Engineer: An arginine on a helix stands beside the strands and loops that form the rest of this site. It belongs to a bacterial MoaD/ThiS family protein, the target of a 70-residue minibinder.

The target sequence: MAKEVLVKYFNIIRGITSKSEERIRLNDEAVLSDLLFHLIDIYGQSFEKYIFNDKRELNSYIHLARKGQLNTVSLKQKINNDDEYYLFVAISGG

The starting binder: DLAEIFESMSVKELYKLAIRLLKERIEELEENGEDEEIYEEYKEMLEILEESRGDPSSRKFIISVLKMIA

Modelled complex:
């Protein structure tokens, strides 16, 4: 059974998507990286270059969090139906 | 540098600072009456942060919010 999650975008990410939030349907076996790849398919390389470095890791200035799990998420963690994710850029001044 | 300062602070201090700064930014936006999208964005971030109640596990999230708004 497919899963549906809510993704909320902040700061420059909101500018790239032109949306404050979006519901995404993924298959029932999806993991968090599948969500990110789905978003890359929608928004293209401009989104991808903010999300991933050239080692296929989240850029250090990207914060991805889940409602109820504001600490570090794993890109291999399973998506649950009705999950809510937050995605934004945390730019350091230094 | 700000990142080093944030890394040296307790989660309780970080939480109080983030809440205070977010509220100040929101108040400034209310007074100007501009940038309704940014105002709504900060209000939403404040709600998320307040729901965390400064839980120690939210340390990295709080620092990320501080980097965004400082």
């Amino acid at each position: 059974m497919a899963k549906e999650v809510l993704v909320k975008y902040f700061n420059i990410i909101r500018g790239i998507t032109s949306k404050s939030e979006e519901r995404i349907r993924l298959n029932d076996e999806a993991v968090l990286s599948d969500l990110l790849f789905h978003l890359i398919d929608i928004y293209g390389q401009s989104f991808e270059k903010y999300i991933f470095n050239d080692k296929r890791e989240l850029n250090s200035y990207i914060h991805l969090a889940r409602k109820g799990q504001l600490n570090t998420v794993s890109l291999k963690q399973k998506i649950n139906n009705d999950d809510e994710y937050y995605l934004f850029v945390a730019i350091s001044g230094g | 540098d700000l990142a080093e300062i944030f890394e040296s602070m307790s989660v309780k201090e970080l939480y109080k600072l983030a809440i205070r700064l977010l509220k100040e930014r929101i108040e400034e936006l209310e007074e100007n009456g501009e940038d309704e999208e940014i105002y709504e964005e900060y209000k939403e971030m404040l709600e998320i942060l307040e729901e965390s109640r400064g839980d120690p596990s939210s340390r990295k999230f709080i620092i990320s919010v501080l980097k965004m708004i400082a």

Analyst: That is target Arg14. Binder helix 3 runs past it and the target's Phe10, while helix 4 lies against the target's His63 and Phe88. All structures and outcomes here are computed, not measured. Each step is compared with the parent sequence, meaning the best design so far.

Engineer: What is the predicted effect of E41D on binding?

Analyst: Positive, and strongly so. Binder Glu41 in helix 3 touches target Phe10 and Arg14 and hydrogen-bonds to the backbone of Asn11. Asp keeps the Phe10 and Asn11 contacts and forms a salt bridge with Arg14, so the shorter side chain probably places the charge better. Binder Glu40 also pairs with that arginine, while Glu44 lets go of it and no longer sits near the target's like-charged Glu21. E41D is carried forward.

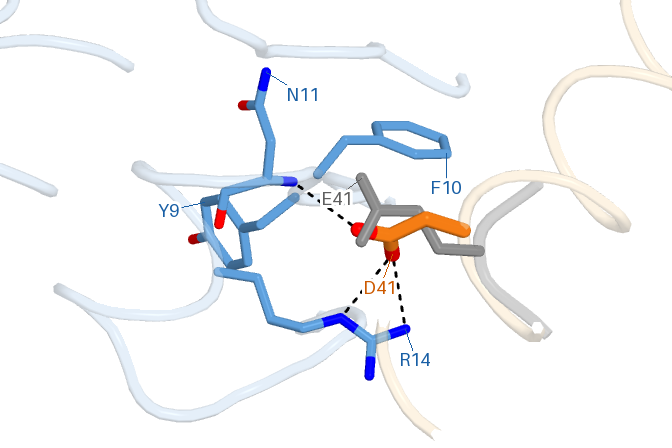
E41D beside target Phe10, Asn11 and Arg14, with the old side chain in gray, the new one in orange and target residues in blue. Here and below, any dashes link polar atoms that lie close in one sampled model; some don't hold up in repeat predictions, and the text doesn't count them.

Engineer: Rank K67L against the parent sequence. Which binds more strongly?

Analyst: The parent, by prediction. Binder Lys67 in helix 4 lies along target Ala90, Ile91 and Ser92, whereas Leu reaches only Ser92. Binder Met68 also loses target Asn11, and Glu40 loses its salt bridge. Lysine's long, flexible chain may follow this loop better than a branched one.

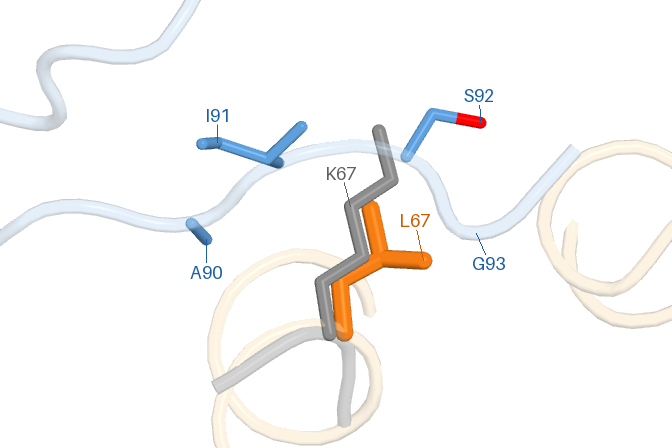
K67L beside target Ala90, Ile91 and Ser92.

Engineer: Suppose someone swaps in K67N. Is that an upgrade?

Analyst: No, a large predicted downgrade. Asn likewise keeps only target Ser92, and binder Met68 again leaves target Asn11. With both a hydrophobic and a polar replacement faring worse, reach seems to matter at this position.

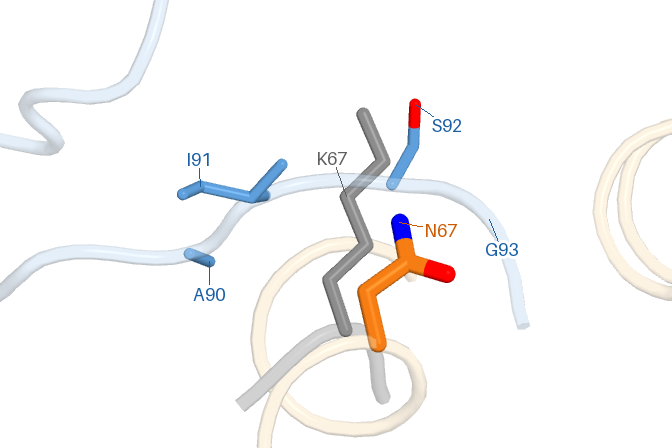
K67N beside target Ala90, Ile91 and Ser92.

Engineer: Does V65I+K67L give better affinity than the parent sequence?

Analyst: No, much poorer predicted affinity. Binder Val65 in helix 4 grazes target Phe88, but Ile makes no lasting contact. Leu67 repeats its losses along the loop, and binder Phe61 comes away from target His63 and Ala65. The drop exceeds that of K67L alone, suggesting that Ile65 adds to the damage.

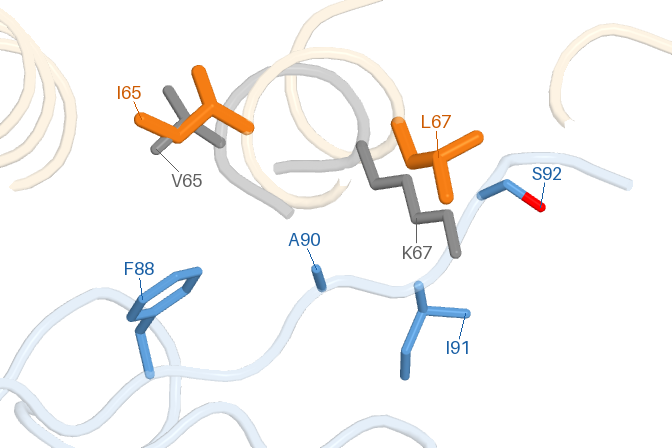
V65I+K67L near target Phe88, Ala90, Ile91 and Ser92.

Engineer: Is the E37D+S57N variant a stronger or weaker binder?

Analyst: Stronger, in the predictions. Binder Glu37 in helix 3 merely touches target Arg14, while Asp adds a salt bridge. In the loop before helix 4, Ser57 only brushes target Leu70 and Asn71. With Asn there, the binder backbone at 57, 59 and 60 hydrogen-bonds to Asn71, although binder Ile48 loses Leu70. Either mutation could be responsible, and both join the parent sequence.

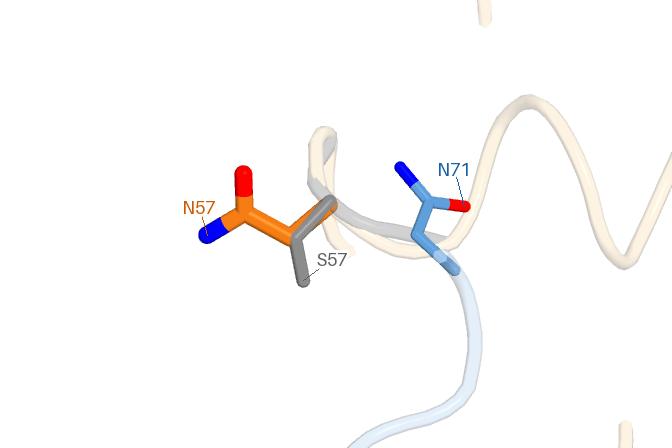
S57N beside target Asn71.

Engineer: What does D41M+K67V do to binding?

Analyst: Negative, by a wide predicted margin. Met41 touches target Phe10 and Arg14 but gives up both the salt bridge and the bond to Asn11. Binder Asp37 and Glu40 lose the arginine too, and Glu44 returns to it, near target Glu21. Val67 trades target Ala90 and a backbone bond with Ser92 for Ile91. Breaking up the acidic cluster is a plausible cause, but the mutations cannot be separated.

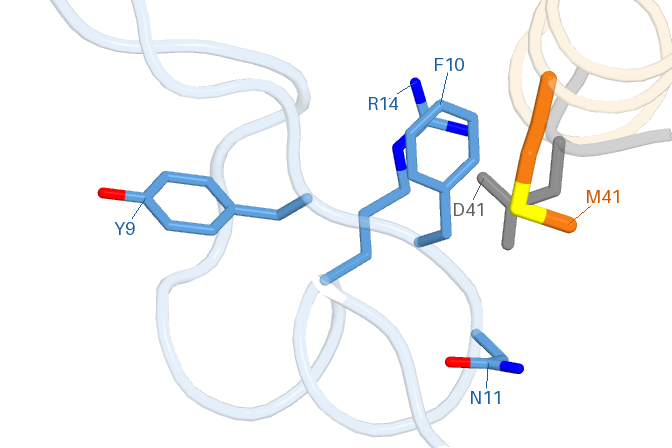
D41M beside target Phe10, Asn11 and Arg14.

Engineer: Which ranks higher, P56V+N57T or the parent sequence?

Analyst: The parent is predicted to bind far more strongly. Its Pro56 skims target Asn71, and the backbone of its Asn57 bonds to that residue. The variant cannot be placed reliably, so its contacts are unknown. Replacing a rigid proline and a turn-friendly asparagine with beta-branched residues may reshape the loop.

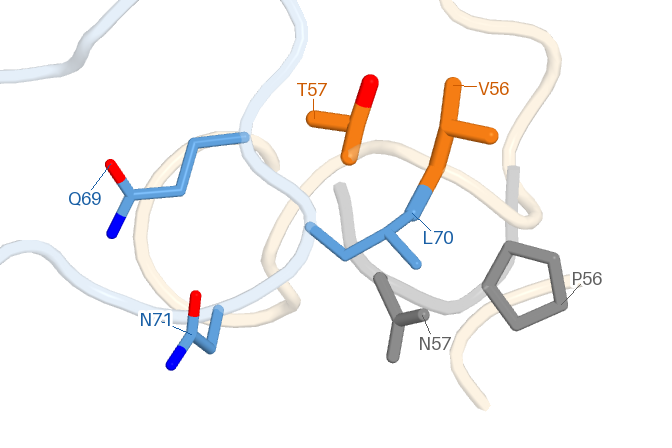
P56V+N57T near target Gln69, Leu70 and Asn71.

Engineer: Would D41T+K67E be an upgrade?

Analyst: No, the predictions show a steep downgrade. Thr41 keeps target Phe10 but loses Asn11 and Arg14. Glu67 hydrogen-bonds to target Ser92 but leaves Ala90. Binder Asp37 loses its salt bridge, and Glu44 switches from target Lys8 to Arg14. Again the charge pairing is disrupted, though either mutation could contribute to the drop.

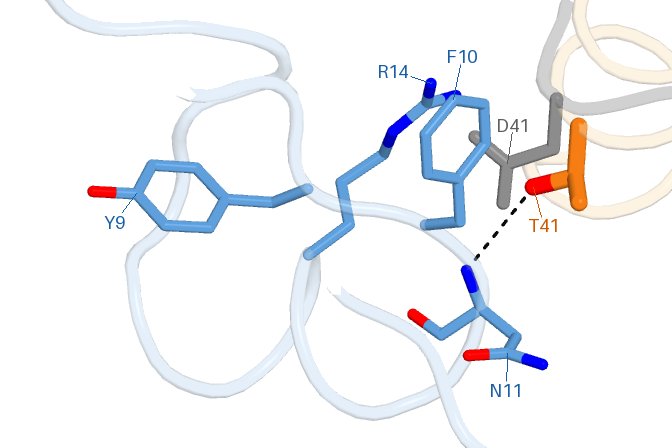
D41T beside target Phe10, Asn11 and Arg14.

Engineer: Does S64A improve on the parent's affinity?

Analyst: No, the modelled affinity is poorer. Binder Ser64 in helix 4 sits against target His63 and Phe88 and hydrogen-bonds to the histidine. Ala still touches both but has no hydroxyl for that bond. The binder backbone at 59 and 60 also releases target Asn71, and Asp37 loses its salt bridge, so the hydroxyl may help seat the whole binder.

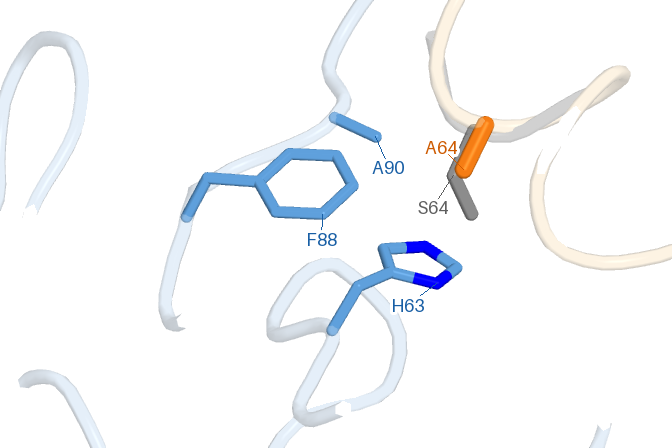
S64A beside target His63, Phe88 and Ala90.

Engineer: Is the S52N variant stronger or weaker?

Analyst: Neither, it is predicted to be about on par. Binder Ser52 in helix 3 hardly reaches target Leu70, and Asn makes fuller contact. Binder Val65 and Lys67 gain some packing, while Lys67 loses its backbone bond with target Ser92. A polar amide against a leucine probably offers little. The parent sequence keeps Ser52.

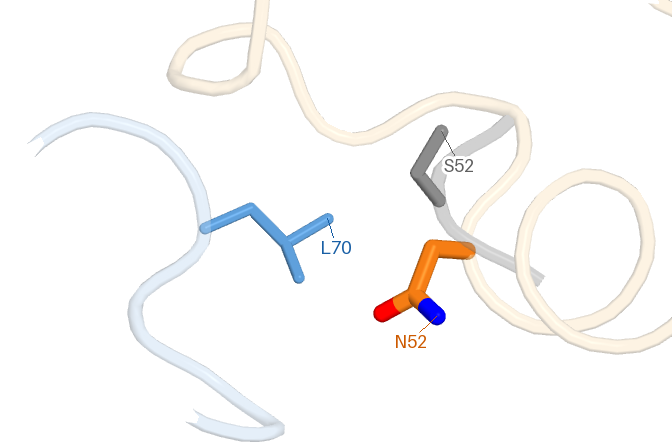
S52N beside target Leu70.

Engineer: How does V65A affect binding?

Analyst: Negatively, as computed. At binder position 65, Val and Ala both just graze target Phe88. Binder Ile48 even gains target Leu70, and Lys67 gains Ile91, so the contacts do not explain the decline.

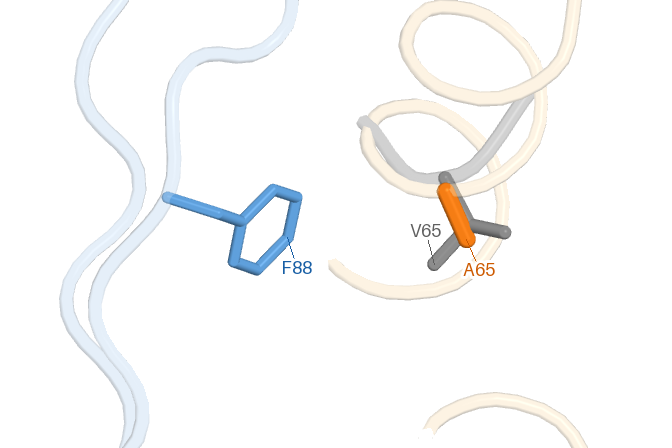
V65A near target Phe88.

Engineer: Rank V65I alone against the parent sequence.

Analyst: The parent comes out far stronger in the predictions. Ile65 loses the light touch on target Phe88, and the backbone of binder Arg59 releases target Asn71, though Ile48 gains Leu70. This mutation therefore suffices for a large drop without K67L. With smaller and larger residues both worse, valine may be the size that positions helix 4 best.

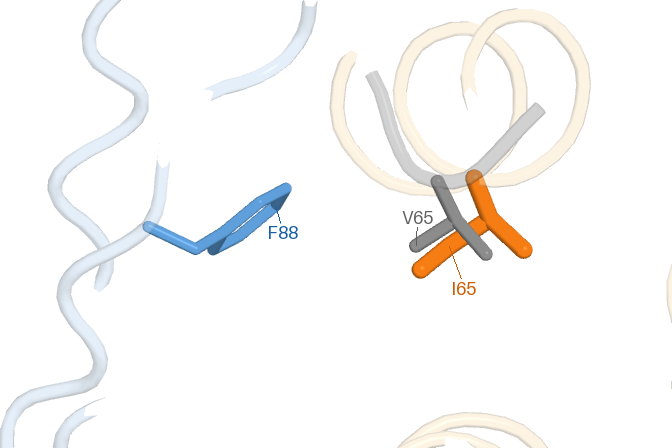
V65I near target Phe88.

Engineer: Suppose K60H goes in. Is that an upgrade?

Analyst: No, a predicted downgrade. Binder Lys60, early in helix 4, rests against target Asn71 and bonds to it through the backbone. His contacts target His63 instead, and the bonds to Asn71 from 57, 59 and 60 all disappear, as does the one between binder Lys67 and target Ser92. The ring may pull this segment out of position.

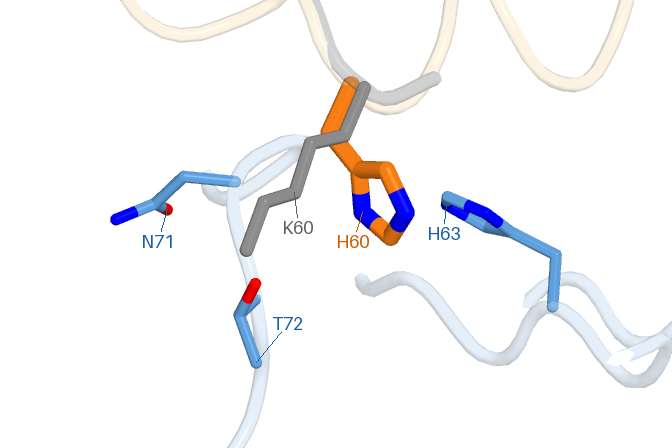
K60H near target His63, Asn71 and Thr72.

Engineer: Does E40V+M68H give better affinity?

Analyst: No, far poorer expected affinity. In the parent, Glu40 in helix 3 pairs with target Arg14, and Met68 in helix 4 touches target Asn11. The variant has no dependable modelled placement. Removing the charge or replacing a flexible hydrophobic chain with a polar ring could each be responsible.

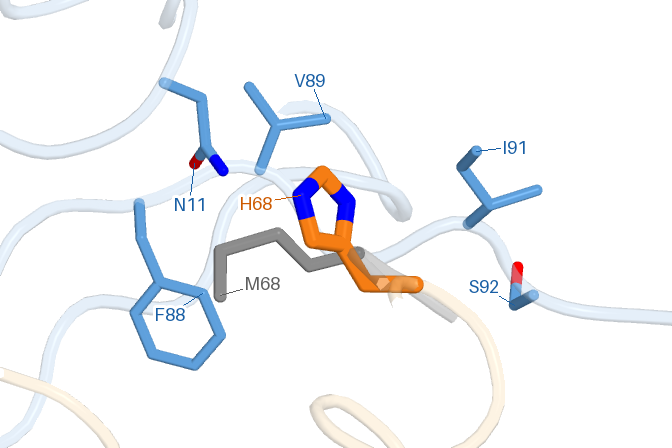
M68H near target Asn11, Phe88 and Ile91.

Engineer: Is K60Q stronger or weaker than the parent sequence?

Analyst: Neither, they look equivalent in the predictions. Like His, Gln shifts toward target His63, and binder Lys67 loses its bond with target Ser92. This time, however, the backbone bonds to target Asn71 survive. That suggests they matter more than the positive charge at 60. Lys60 stays.

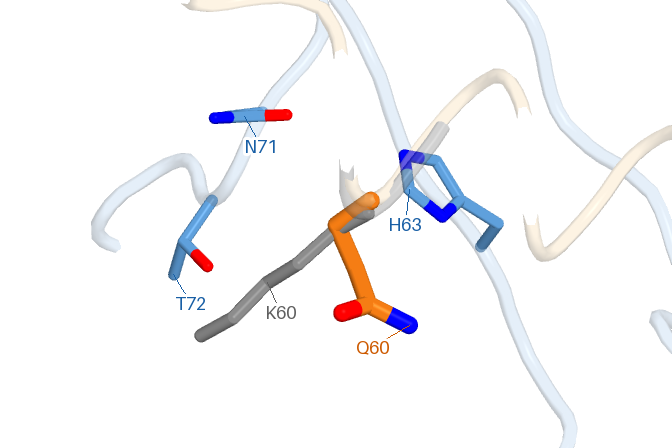
K60Q near target His63, Asn71 and Thr72.

Engineer: What is the effect of S58I?

Analyst: Positive, according to the predictions. Binder Ser58, in the loop before helix 4, already touches target Leu70. Ile keeps that contact with a larger, nonpolar surface, and binder Ile48 regains Leu70 as well. Together they probably bury the leucine better. S58I enters the parent sequence.

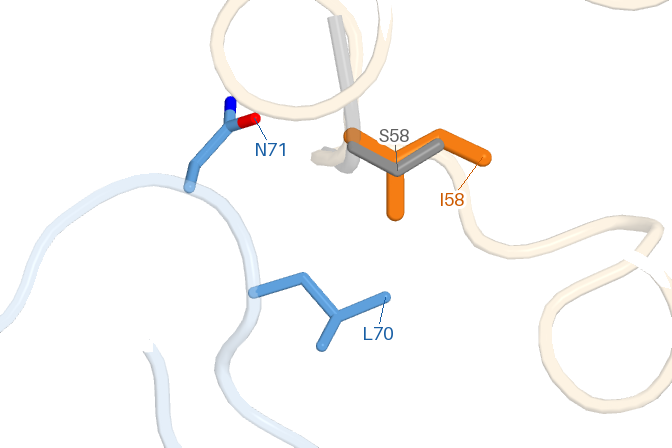
S58I beside target Leu70 and Asn71.

Engineer: Which binds more strongly, I58F+F61Y or the parent sequence?

Analyst: The parent, by a large computed margin. Its Ile58 covers target Leu70, and its Phe61 in helix 4 nestles among target His63, Ala65, Leu70 and Phe88. The variant's position is too uncertain to read contacts from. A bulky ring at 58 or an added hydroxyl at 61 might crowd this patch, but neither is tried alone.

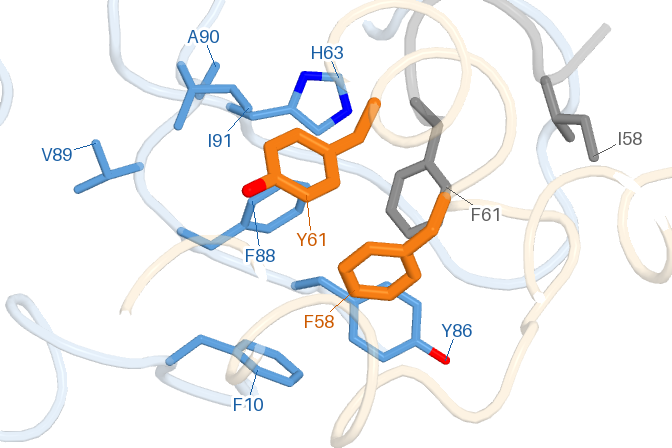
I58F+F61Y with target Phe10, His63, Tyr86 and Phe88.

Engineer: Would swapping in D41N be an upgrade?

Analyst: No, a severe predicted downgrade, with no trustworthy arrangement of the complex. Binder Asp41 touches target Phe10, bonds to the Asn11 backbone and pairs with Arg14. Asn has almost the same shape but no charge. Since the longer, charged Glu also fares much worse than Asp, this position seems to need both the negative charge and the short reach.

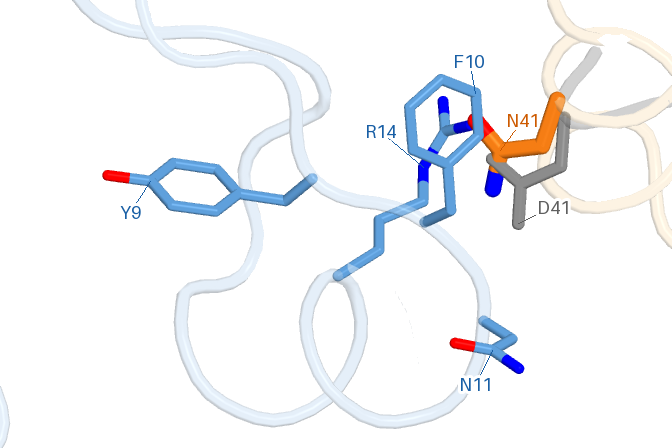
D41N, laid onto the earlier design's pose, beside target Phe10, Asn11 and Arg14.

Engineer: Which design is best overall?

Analyst: The one carrying E37D+E41D+S57N+S58I. It is predicted to bind far better than the starting design, with a confidently modelled interface.

Its sequence: DLAEIFESMSVKELYKLAIRLLKERIEELEENGEDEDIYEDYKEMLEILEESRGDPNIRKFIISVLKMIA

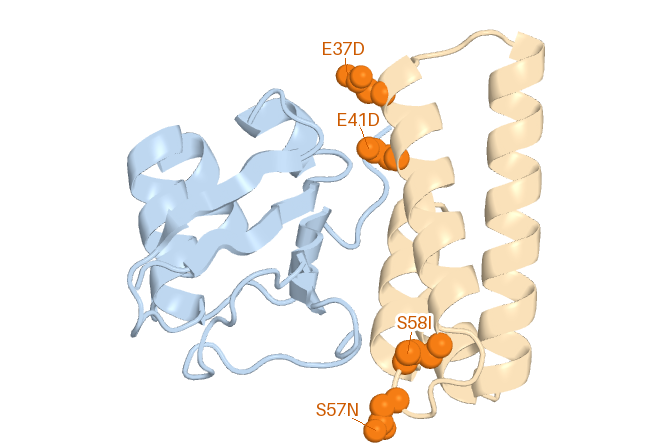
The whole final complex, with the target in pale blue, the binder in pale orange and side chains that differ from the start as orange spheres.

Engineer: What does this target want from a binder?

Analyst: The predictions favor acidic residues on helix 3 around target Arg14, above all Asp41, accompanied by Asp37 and Glu40, with Glu44 pairing with target Lys8. They also favor hydrophobic cover for target Phe10, Leu70, Tyr86 and Phe88, supplied by binder Met45, Ile48, Ile58, Phe61 and Met68, although of these only Ile58 is tested in isolation.

The binder's loop and the start of helix 4 should present their backbone to target Asn71, as they do with Asn57 and either Lys or Gln at 60. Further along, the preference is for Ser64 bonding to target His63, Val at 65, and a long Lys67 beside target Ala90.

The changes to avoid are neutralizing or lengthening Asp41, putting His at 60, removing the hydroxyl at 64, resizing Val65 and shortening Lys67. The paired replacements at 56 and 57, at 40 and 68, and at 58 and 61 are also disfavored, though which member of each pair is to blame remains open.